Side-chain swaps in a nanobody against a Planococcus nuclear transport factor 2 family protein

The starting design is a nanobody (VHH) that meets its target with framework residues as well as CDR loops. The target is a nuclear transport factor 2 family protein from a Planococcus species, possibly a single domain of that protein. All structures here are models, and every change in binding is calculated, not observed in an experiment.

Target sequence: MAIMKTRDFFEQVNQAFLDNDTSFIKENVTEDVVWTMAGEGVIRGKTAFVEFMEKMGMGDDRDGTLTIDNIITEGPQTAVIGKMTGTMEGTMKTYLYCDIYLLDEQQNGKIKELTSFVTEMKE

Starting nanobody: QVQLQESGGGLVQAGGSLRLSCAASGNISGIKTMGWYRQAPGKEREFVAAINDDGDTIYADSVKGRFTISRDNAKNTVYLQMNSLKPEDTAVYYCASPFGGYWGQGTQVTVSS

Co-folded model of the target and the binder:
């Protein structure tokens, strides 16, 4: 049976980002994970990935939300689509996001690639 | 709007050093994280280093131990000290506010063997 991840798994990933909770991420990404932030750049390796999330993320903003509107899976890839809100630059903002996960079947479905698309919803 | 202006790029021999500066101006309140990215010809733009408003830093594995990011909040300036430069560090270096959408125009760094 192929390794499958459920909606609950992706909600746990989102909650870990929102809470700045690195323990779940460390257990579920490969050592050579690649995080592509579309339009910005690429972060390579588990250490840099986790440190960026921990030190440069918005996990301490208790006003923030990160919701899932849809999940689309084809083979080892899953696109998680939703909305993110938070206070940015002193203003509450809403973003549309699409996070595309590539899972490594040889490593029990750990995340080996994450590609993030984020765009601001303008008034 | 926010403007980011890089300076300090140039040509240097392998083993040499350069210091890049990124001056921020405009409505910069609320920008908490500043960083450096680089893009070599034919490659994806990659993360180099970042610093937040608490002074925490992170580095890409390829530059750790050789590059140092720092911040002077009084001058609204972020610096990237690049030591022990290698030809593979050749790239256009961009100052950016990750997640904030602001980017500088880039400064060329060329490391000759």
């Amino acid at each position: 049976m192929a390794i499958m991840k459920t909606r609950d798994f992706f909600e746990q990933v989102n909650q870990a980002f929102l809470d700045n909770d690195t323990s779940f991420i460390k257990e579920n990404v490969t050592e050579d994970v690649v995080w592509t932030m579309a339009g910005e750049g690429v972060i390579r390796g588990k250490t840099a990935f986790v440190e960026f999330m921990e030190k440069m993320g918005m996990g301490d903003d208790r006003d923030g939300t990160l919701t899932i509107d849809n999940i689309i899976t084809e083979g080892p890839q899953t696109a998680v689509i939703g909305k993110m809100t938070g206070t940015m630059e002193g203003t509450m903002k809403t973003y549309l996001y699409c996070d595309i996960y590539l899972l490594d079947e040889q490593q029990n479905g750990k995340i080996k690639e994450l590609t993030s698309f984020v765009t601001e919803m303008k008034e | 709007q926010v403007q980011l202006q890089e300076s300090g790029g140039g040509l240097v021999q392998a083993g040499g050093s350069l210091r890049l500066s990124c001056a921020a101006s405009g409505n910069i309140s609320g920008i908490k994280t500043m960083g450096w990215y680089r893009q070599a010809p034919g490659k994806e733009r990659e993360f180099v280093a970042a610093i937040n408003d608490d002074g925490d830093t992170i580095y890409a594995d390829s530059v750790k131990g050789r590059f140092t990011i720092s911040r002077d909040n009084a001058k609204n300036t972020v610096y990237l000290q690049m030591n022990s430069l290698k030809p593979e560090d050749t790239a256009v270096y961009y100052c950016a506010s990750p997640f904030g959408g602001y980017w500088g125009q880039g400064t060329q760094v060329t490391v000759s063997s």

Numbering is sequential along each chain and follows no antibody scheme. The nanobody's framework lies along a target strand: Arg45 and Phe47 form backbone hydrogen bonds with target Val42, while Tyr37 and Trp103 rest against target Glu40. CDR2 covers the end of a target helix, with its Ala50, Asn52, Asp56 and Ile58 spread over the target's Glu51, Phe52, Lys55 and the loop residue Met56. From CDR3, Pro98 and Phe99 reach target Phe52. Each mutant is made from, and compared with, the best design so far, called the incumbent. All swaps are in the nanobody.

1. With Ala50Glu in CDR2 and Phe99Leu in CDR3, computed binding goes down. Ala50 lies against target Met56, and glutamate extends to target Phe52 as well, placing a charge on a nonpolar surface. Leu99 only grazes Met56, giving up the phenylalanine's packing on target Met37 and Phe52 and its backbone hydrogen bond to target Glu40. Either swap could be responsible.

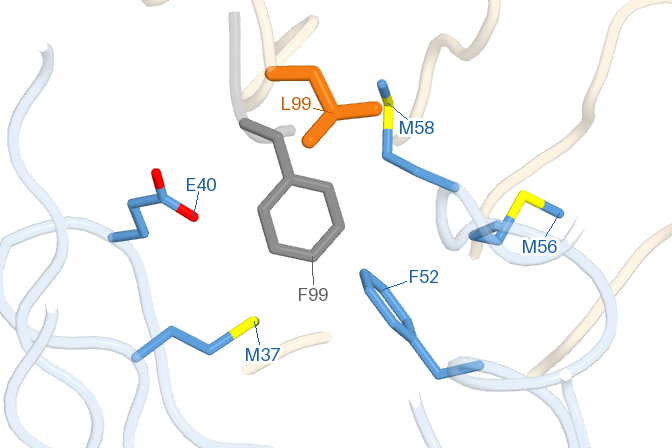
Phe99Leu near target Met37, Glu40, Phe52 and Met56, with the old side chain gray, the new one orange and the target's residues blue. Throughout, dashed lines are the polar contacts of just the one model drawn; the description keeps to bonds found in a majority of the models.

2. Gly101Leu, in CDR3, sends computed binding down. The glycine has no stable contact with the target, and leucine merely brushes target Glu120. Nanobody Lys32 gains contact with target Asp60, but Phe99 comes off target Phe52. Replacing a flexible glycine may reshape the loop for little return.

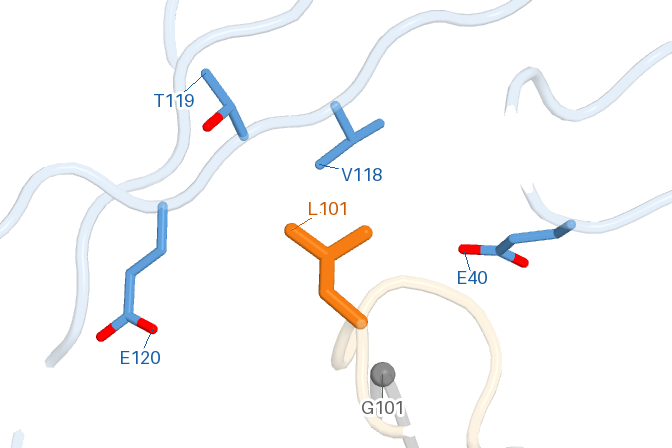
Gly101Leu with target Glu40, Val118, Thr119 and Glu120.

3. Computed binding goes down sharply with Ala50Asp. The model no longer places the nanobody reliably, so no new contacts can be read. A likely cause is the cost of stripping water from a carboxylate where a methyl group sat against target Met56.

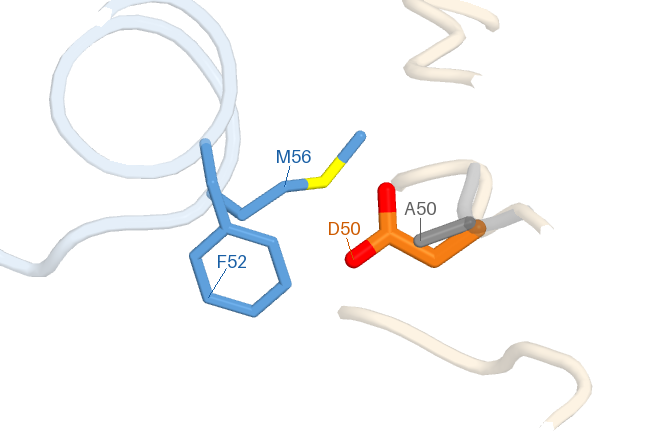
Ala50Asp, overlaid on the incumbent's pose, beside target Phe52 and Met56.

4. Phe99His makes computed binding go up, and this mutant becomes the incumbent. The phenylalanine's contacts with target Met37, Phe52 and Glu40 give way to light touches on target Met56 and Met88. Histidine keeps a flat ring and adds polar nitrogens, but these sparser contacts do not explain the gain.

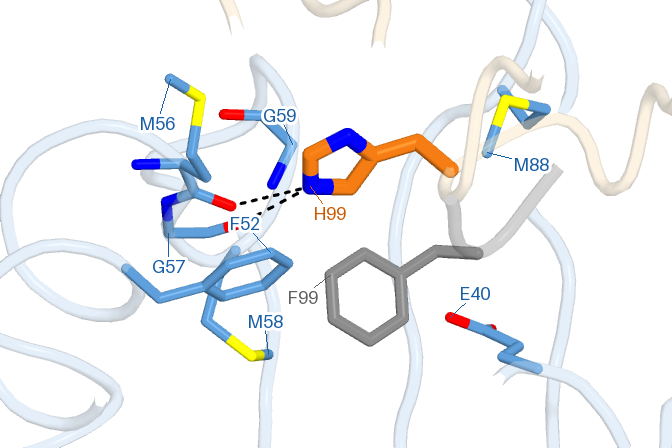
Phe99His among target Glu40, Phe52, Met56, Met58 and Met88.

5. For Ile58Tyr, in CDR2, computed binding goes down a long way. Isoleucine fits against target Glu51, Phe52, Lys55 and Met56, whereas the tyrosine mutant has no dependable pose. A long, rigid ring is probably too much for a site so close to the helix.

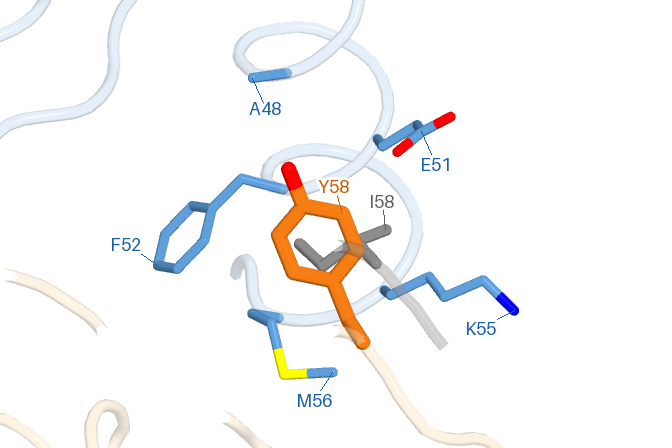
Ile58Tyr with target Glu51, Phe52, Lys55 and Met56.

6. Computed binding goes up with Pro98Ile, which is carried forward alongside His99. In the outgoing incumbent, Pro98 rests on target Glu40, whereas isoleucine lies against target Phe52, a natural partner for a branched hydrocarbon. Neighbouring His99 now packs on both residues and hydrogen-bonds to Glu40. Removing proline's backbone constraint may let CDR3 settle more closely.

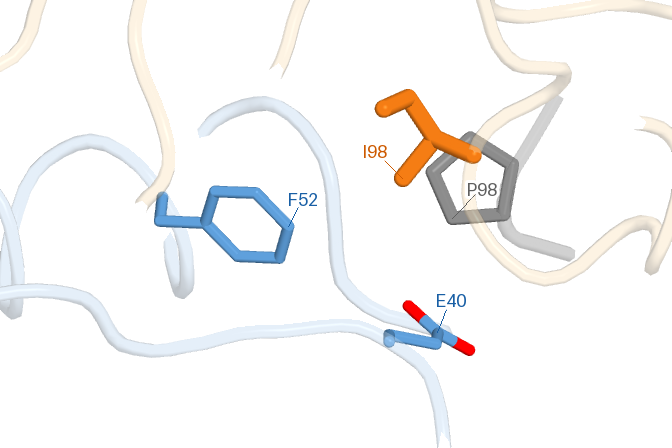
Pro98Ile beside target Glu40 and Phe52.

7. Asp56Trp and Ile98Leu together drive computed binding far down. In the incumbent, Asp56 lies against target Lys55 and Ile98 against target Phe52, but the mutant's placement is too uncertain to interpret. Tryptophan trades a charge complementary to lysine for bulk, and leucine moves the side chain's branch point. Their effects cannot be separated.

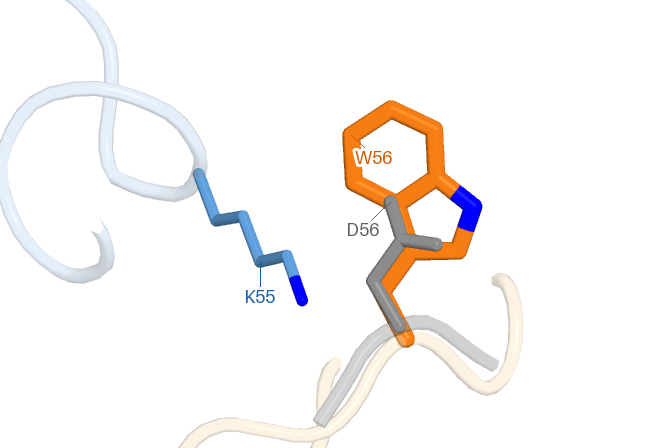
Asp56Trp next to target Lys55.

8. With Ala50Asn, computed binding goes down steeply. Alanine is by now in only light contact with target Met56, yet its replacement leaves no reliable pose. Since neutral asparagine fares like aspartate, charge alone is an unlikely explanation. Added size or polarity is more plausible.

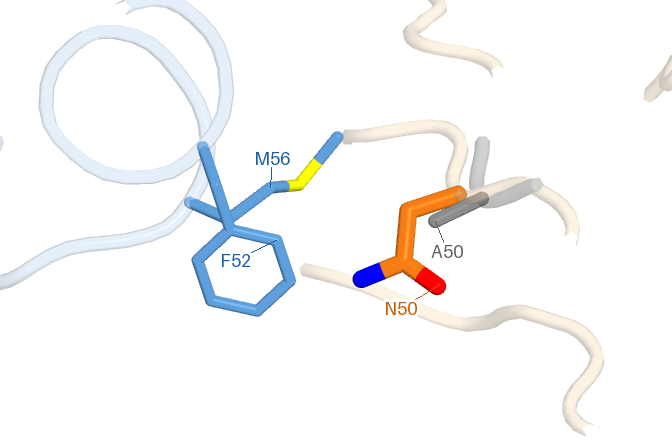
Ala50Asn beside target Phe52 and Met56.

9. Lys32Arg, in CDR1, leaves computed binding about level, so lysine stays. Both side chains form a salt bridge with target Asp60, which suggests that either positive group serves. An added hydrogen bond from nanobody His99 to the backbone of target Met56 brings no clear advantage.

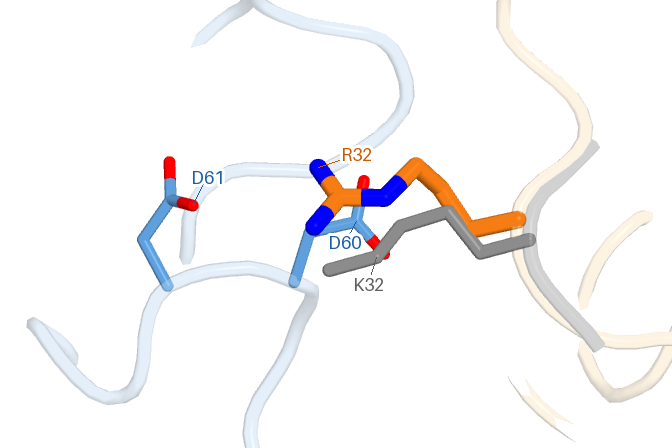
Lys32Arg with target Asp60 and Asp61.

10. Computed binding goes down heavily when Asp56Lys is paired with Ile58Leu. Both new residues lack the contact with target Lys55 that their predecessors had. Lys56 just touches target Met56, while Leu58 retains target Glu51, Phe52 and Met56. Nanobody Asn52 also stops packing on Met56. Repulsion between the lysines is plausible, though leucine's different shape may contribute.

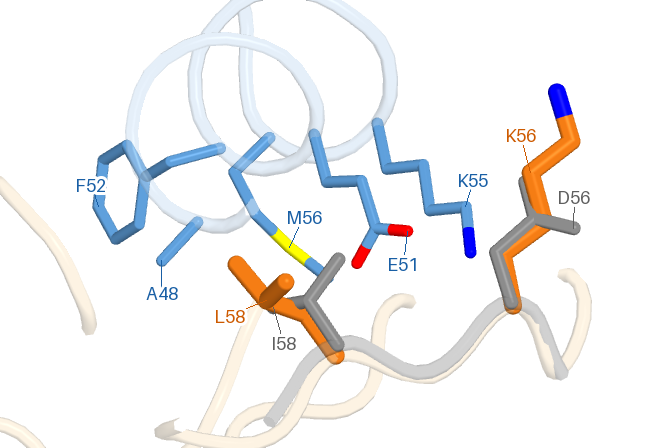
Ile58Leu and Asp56Lys with target Glu51, Phe52, Lys55 and Met56.

11. The CDR2 pair Ala50Leu and Tyr59Lys takes computed binding down. Leucine packs on target Phe52 and Met56, and Lys59 loses the tyrosine's faint contact with target Ala48. Elsewhere, nanobody Phe47 leaves Phe52, Thr57 loses a backbone hydrogen bond to target Lys55, and His99 loses its hydrogen bond to target Glu40 while gaining contact with target Met88. Even a nonpolar addition at position 50 may crowd its neighbours, although this pair does not isolate it.

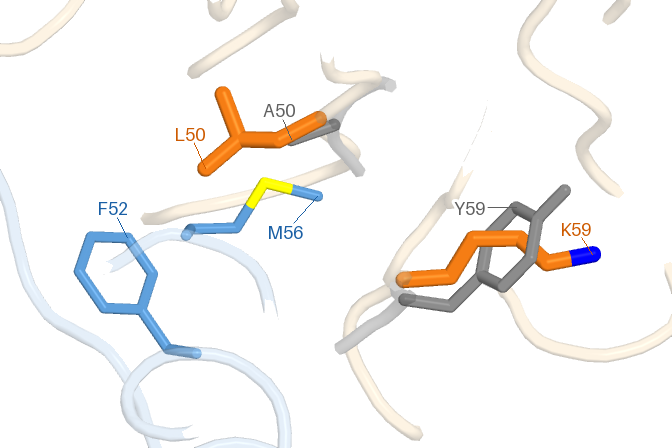
Ala50Leu and Tyr59Lys, shown with target Phe52 and Met56.

12. Computed binding holds roughly steady with Tyr59His, and the incumbent is kept. Either ring only skims target Ala48, so this side chain appears to contribute little to the interface.

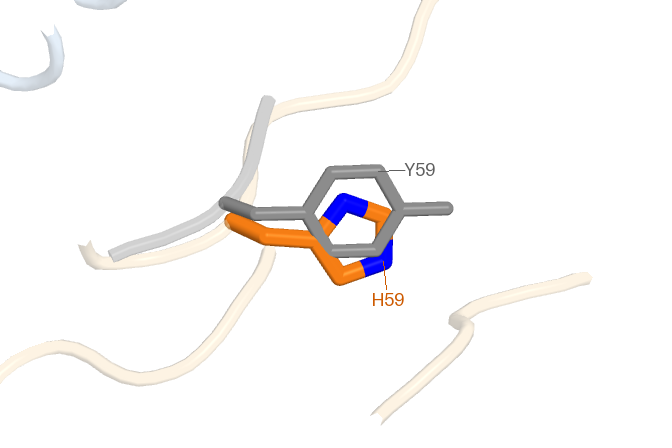
Tyr59His, with no target residue near enough to be drawn.

13. With Ile51Trp and Ile58Val, both in CDR2, computed binding goes up, and both enter the incumbent. Trp51, like the isoleucine before it, hardly reaches target Met56. Valine keeps the packing on target Glu51, Phe52, Lys55 and Met56 with a shorter side chain. Nanobody His99 gains packing on target Met58 and a hydrogen bond to the Met56 backbone, while Thr57 loses its backbone bond to Lys55. The nanobody may seat a little differently, but neither swap can be credited alone.

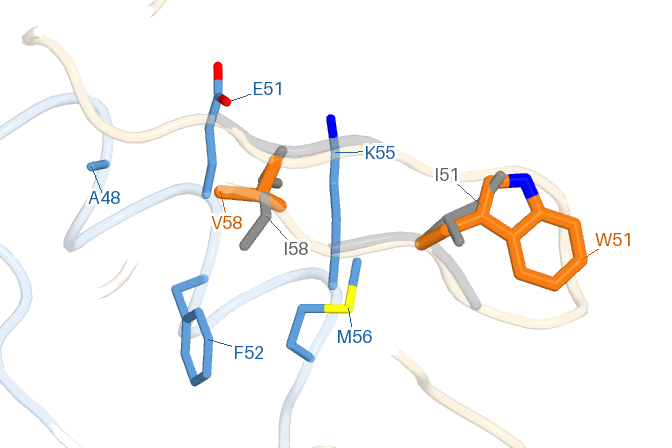
Ile58Val and Ile51Trp with target Glu51, Phe52, Lys55 and Met56.

14. Asn52Leu, in CDR2, brings computed binding down. Asparagine hydrogen-bonds to the backbone of target Lys55 and packs on target Met56. Leucine packs on both but cannot make that bond, and His99 loses target Met58. The mutant gains a salt bridge from Asp56 and a backbone bond from Thr57, both to Lys55, and contact between nanobody Asp61 and target Gly45. These apparently fail to compensate.

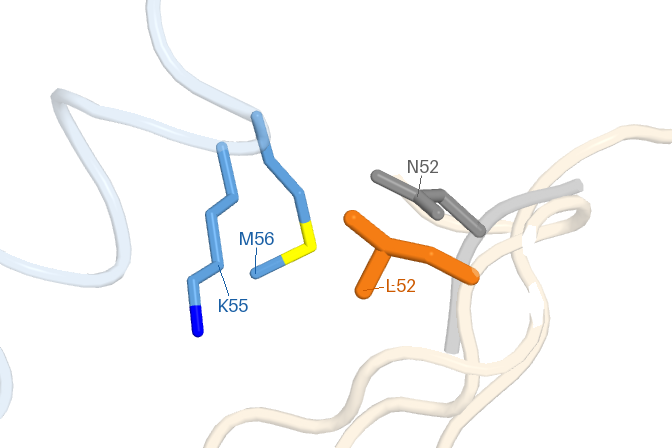
Asn52Leu beside target Lys55 and Met56.

15. Computed binding goes down markedly with Asp56Phe and Val58Phe, and no trustworthy pose emerges. The swaps put aromatic rings where aspartate met target Lys55 and valine fitted against the helix. Crowding at position 58 would agree with mutant 5, but the lost aspartate may also matter.

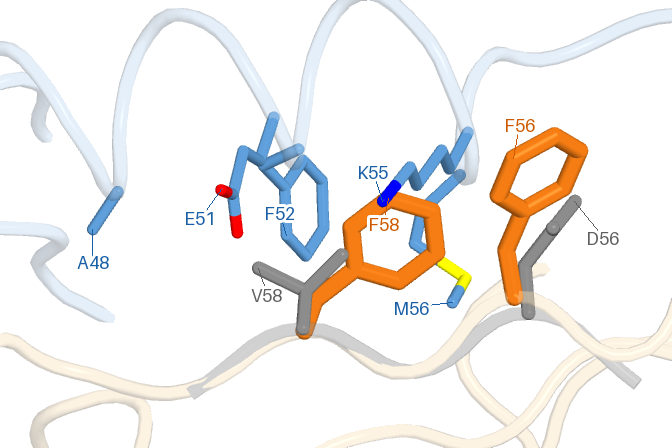
Val58Phe and Asp56Phe, overlaid on the incumbent's pose, with target Glu51, Phe52, Lys55 and Met56.

16. Under Asn52Tyr, computed binding goes down. Like leucine, tyrosine packs on target Lys55 and Met56 without the hydrogen bond to the Lys55 backbone. Nanobody Asp56 again gains its salt bridge and Asp61 its contact with target Gly45, while His99 exchanges target Met58 for Met37. The shared pattern suggests that asparagine's small amide helps position the interface.

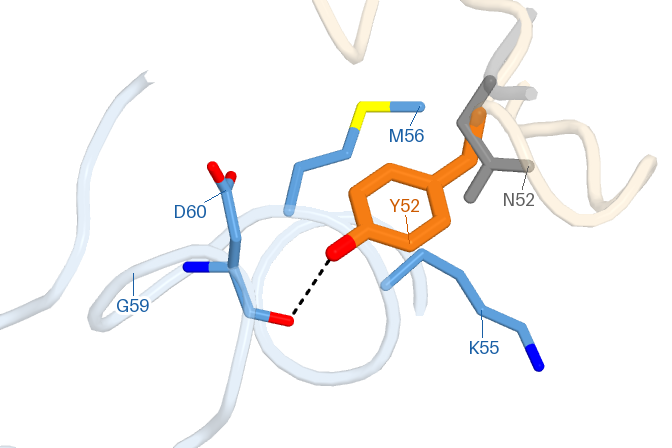
Asn52Tyr with target Lys55, Met56, Gly59 and Asp60.

17. Tyr59Arg makes no appreciable difference to computed binding, and tyrosine is retained. Arginine keeps the slight contact with target Ala48 and brushes target Glu51 without forming a salt bridge. The position again looks peripheral.

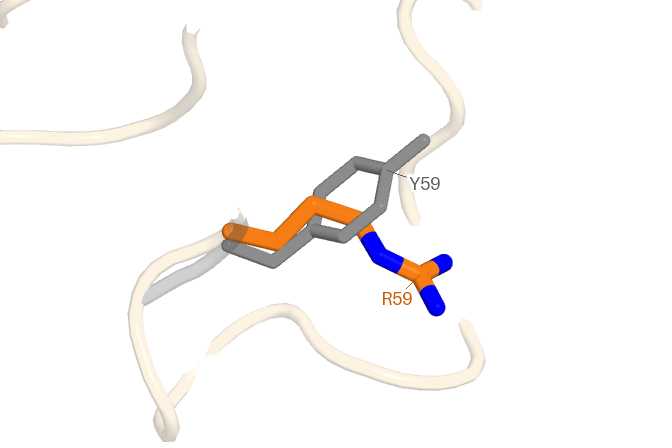
Tyr59Arg, with no target residue within drawing range.

18. Val58Tyr sends computed binding far down. Valine's fit against target Glu51, Phe52, Lys55 and Met56 gives way to an unreliable pose. Tyrosine thus fares as poorly here as in mutant 5, which strengthens the case for limited room.

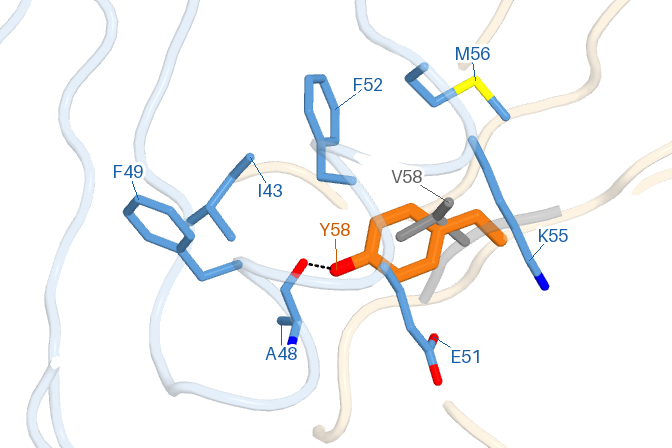
Val58Tyr among target Ala48, Glu51, Phe52, Lys55 and Met56.

19. With Val58Trp, computed binding goes down by a wide margin. Tryptophan hydrogen-bonds to the backbone of target Glu51 and packs on Glu51, Lys55 and Met56, but lacks valine's contact with target Phe52. The large ring probably cannot sit as deeply, and the new bond does not make up for that.

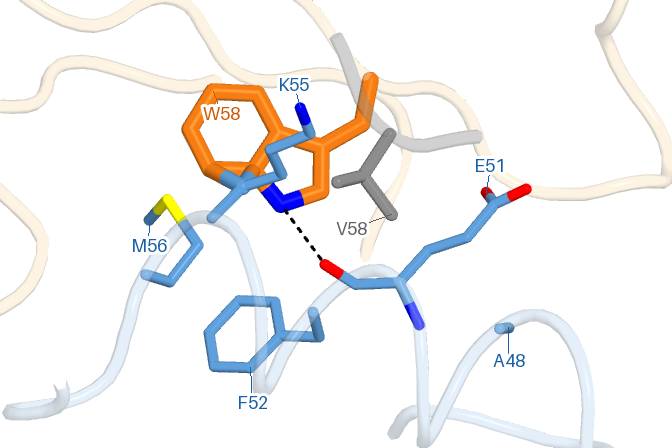
Val58Trp with target Ala48, Glu51, Phe52, Lys55 and Met56.

The best design overall is mutant 13, carrying Ile51Trp, Ile58Val, Pro98Ile and Phe99His. Its computed binding is far above that of the starting design, and its interface is modelled with confidence.

Final nanobody: QVQLQESGGGLVQAGGSLRLSCAASGNISGIKTMGWYRQAPGKEREFVAAWNDDGDTVYADSVKGRFTISRDNAKNTVYLQMNSLKPEDTAVYYCASIHGGYWGQGTQVTVSS

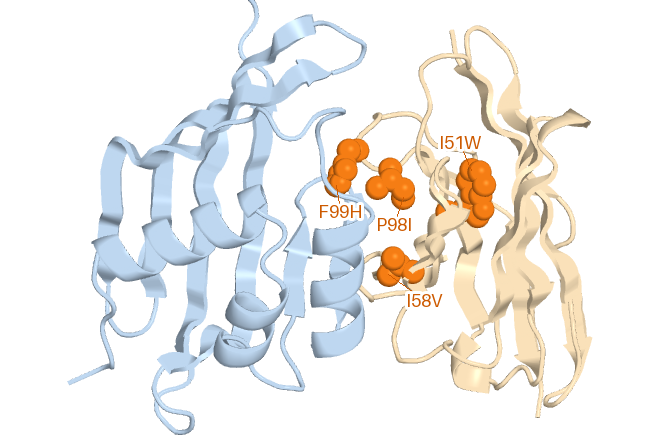
The whole final complex, with the target pale blue, the nanobody pale orange and the side chains that differ from the start as orange spheres.

Against this target, the predictions favor a binder that pairs with the strand around target Val42 and fits closely over target Phe52 and Met56. Nanobody Arg45 and Phe47 supply the backbone pairing, and Tyr37 and Trp103 cover target Glu40. At the edges, nanobody Glu44 and Glu46 form salt bridges with target Arg44, and Lys64 with target Glu51. None of these framework positions is varied, so their importance is inferred from the models alone.

In CDR2, the predictions favor compact side chains: alanine at 50, asparagine at 52 to bond with the target's Lys55 backbone, and valine or isoleucine at 58. Aspartate at 56 and tryptophan at 51 belong to the best design, though neither position is tested alone. In CDR3, they favor isoleucine at 98 against target Phe52, histidine at 99 to combine packing with hydrogen bonds to target Glu40 and the Met56 backbone, and glycine over leucine at 101. Position 32 accepts lysine or arginine, and position 59 tolerates histidine or arginine. The changes to avoid are aromatic rings at 58, larger residues at 50, especially polar ones, and bulkier replacements for Asn52 that give up its hydrogen bond.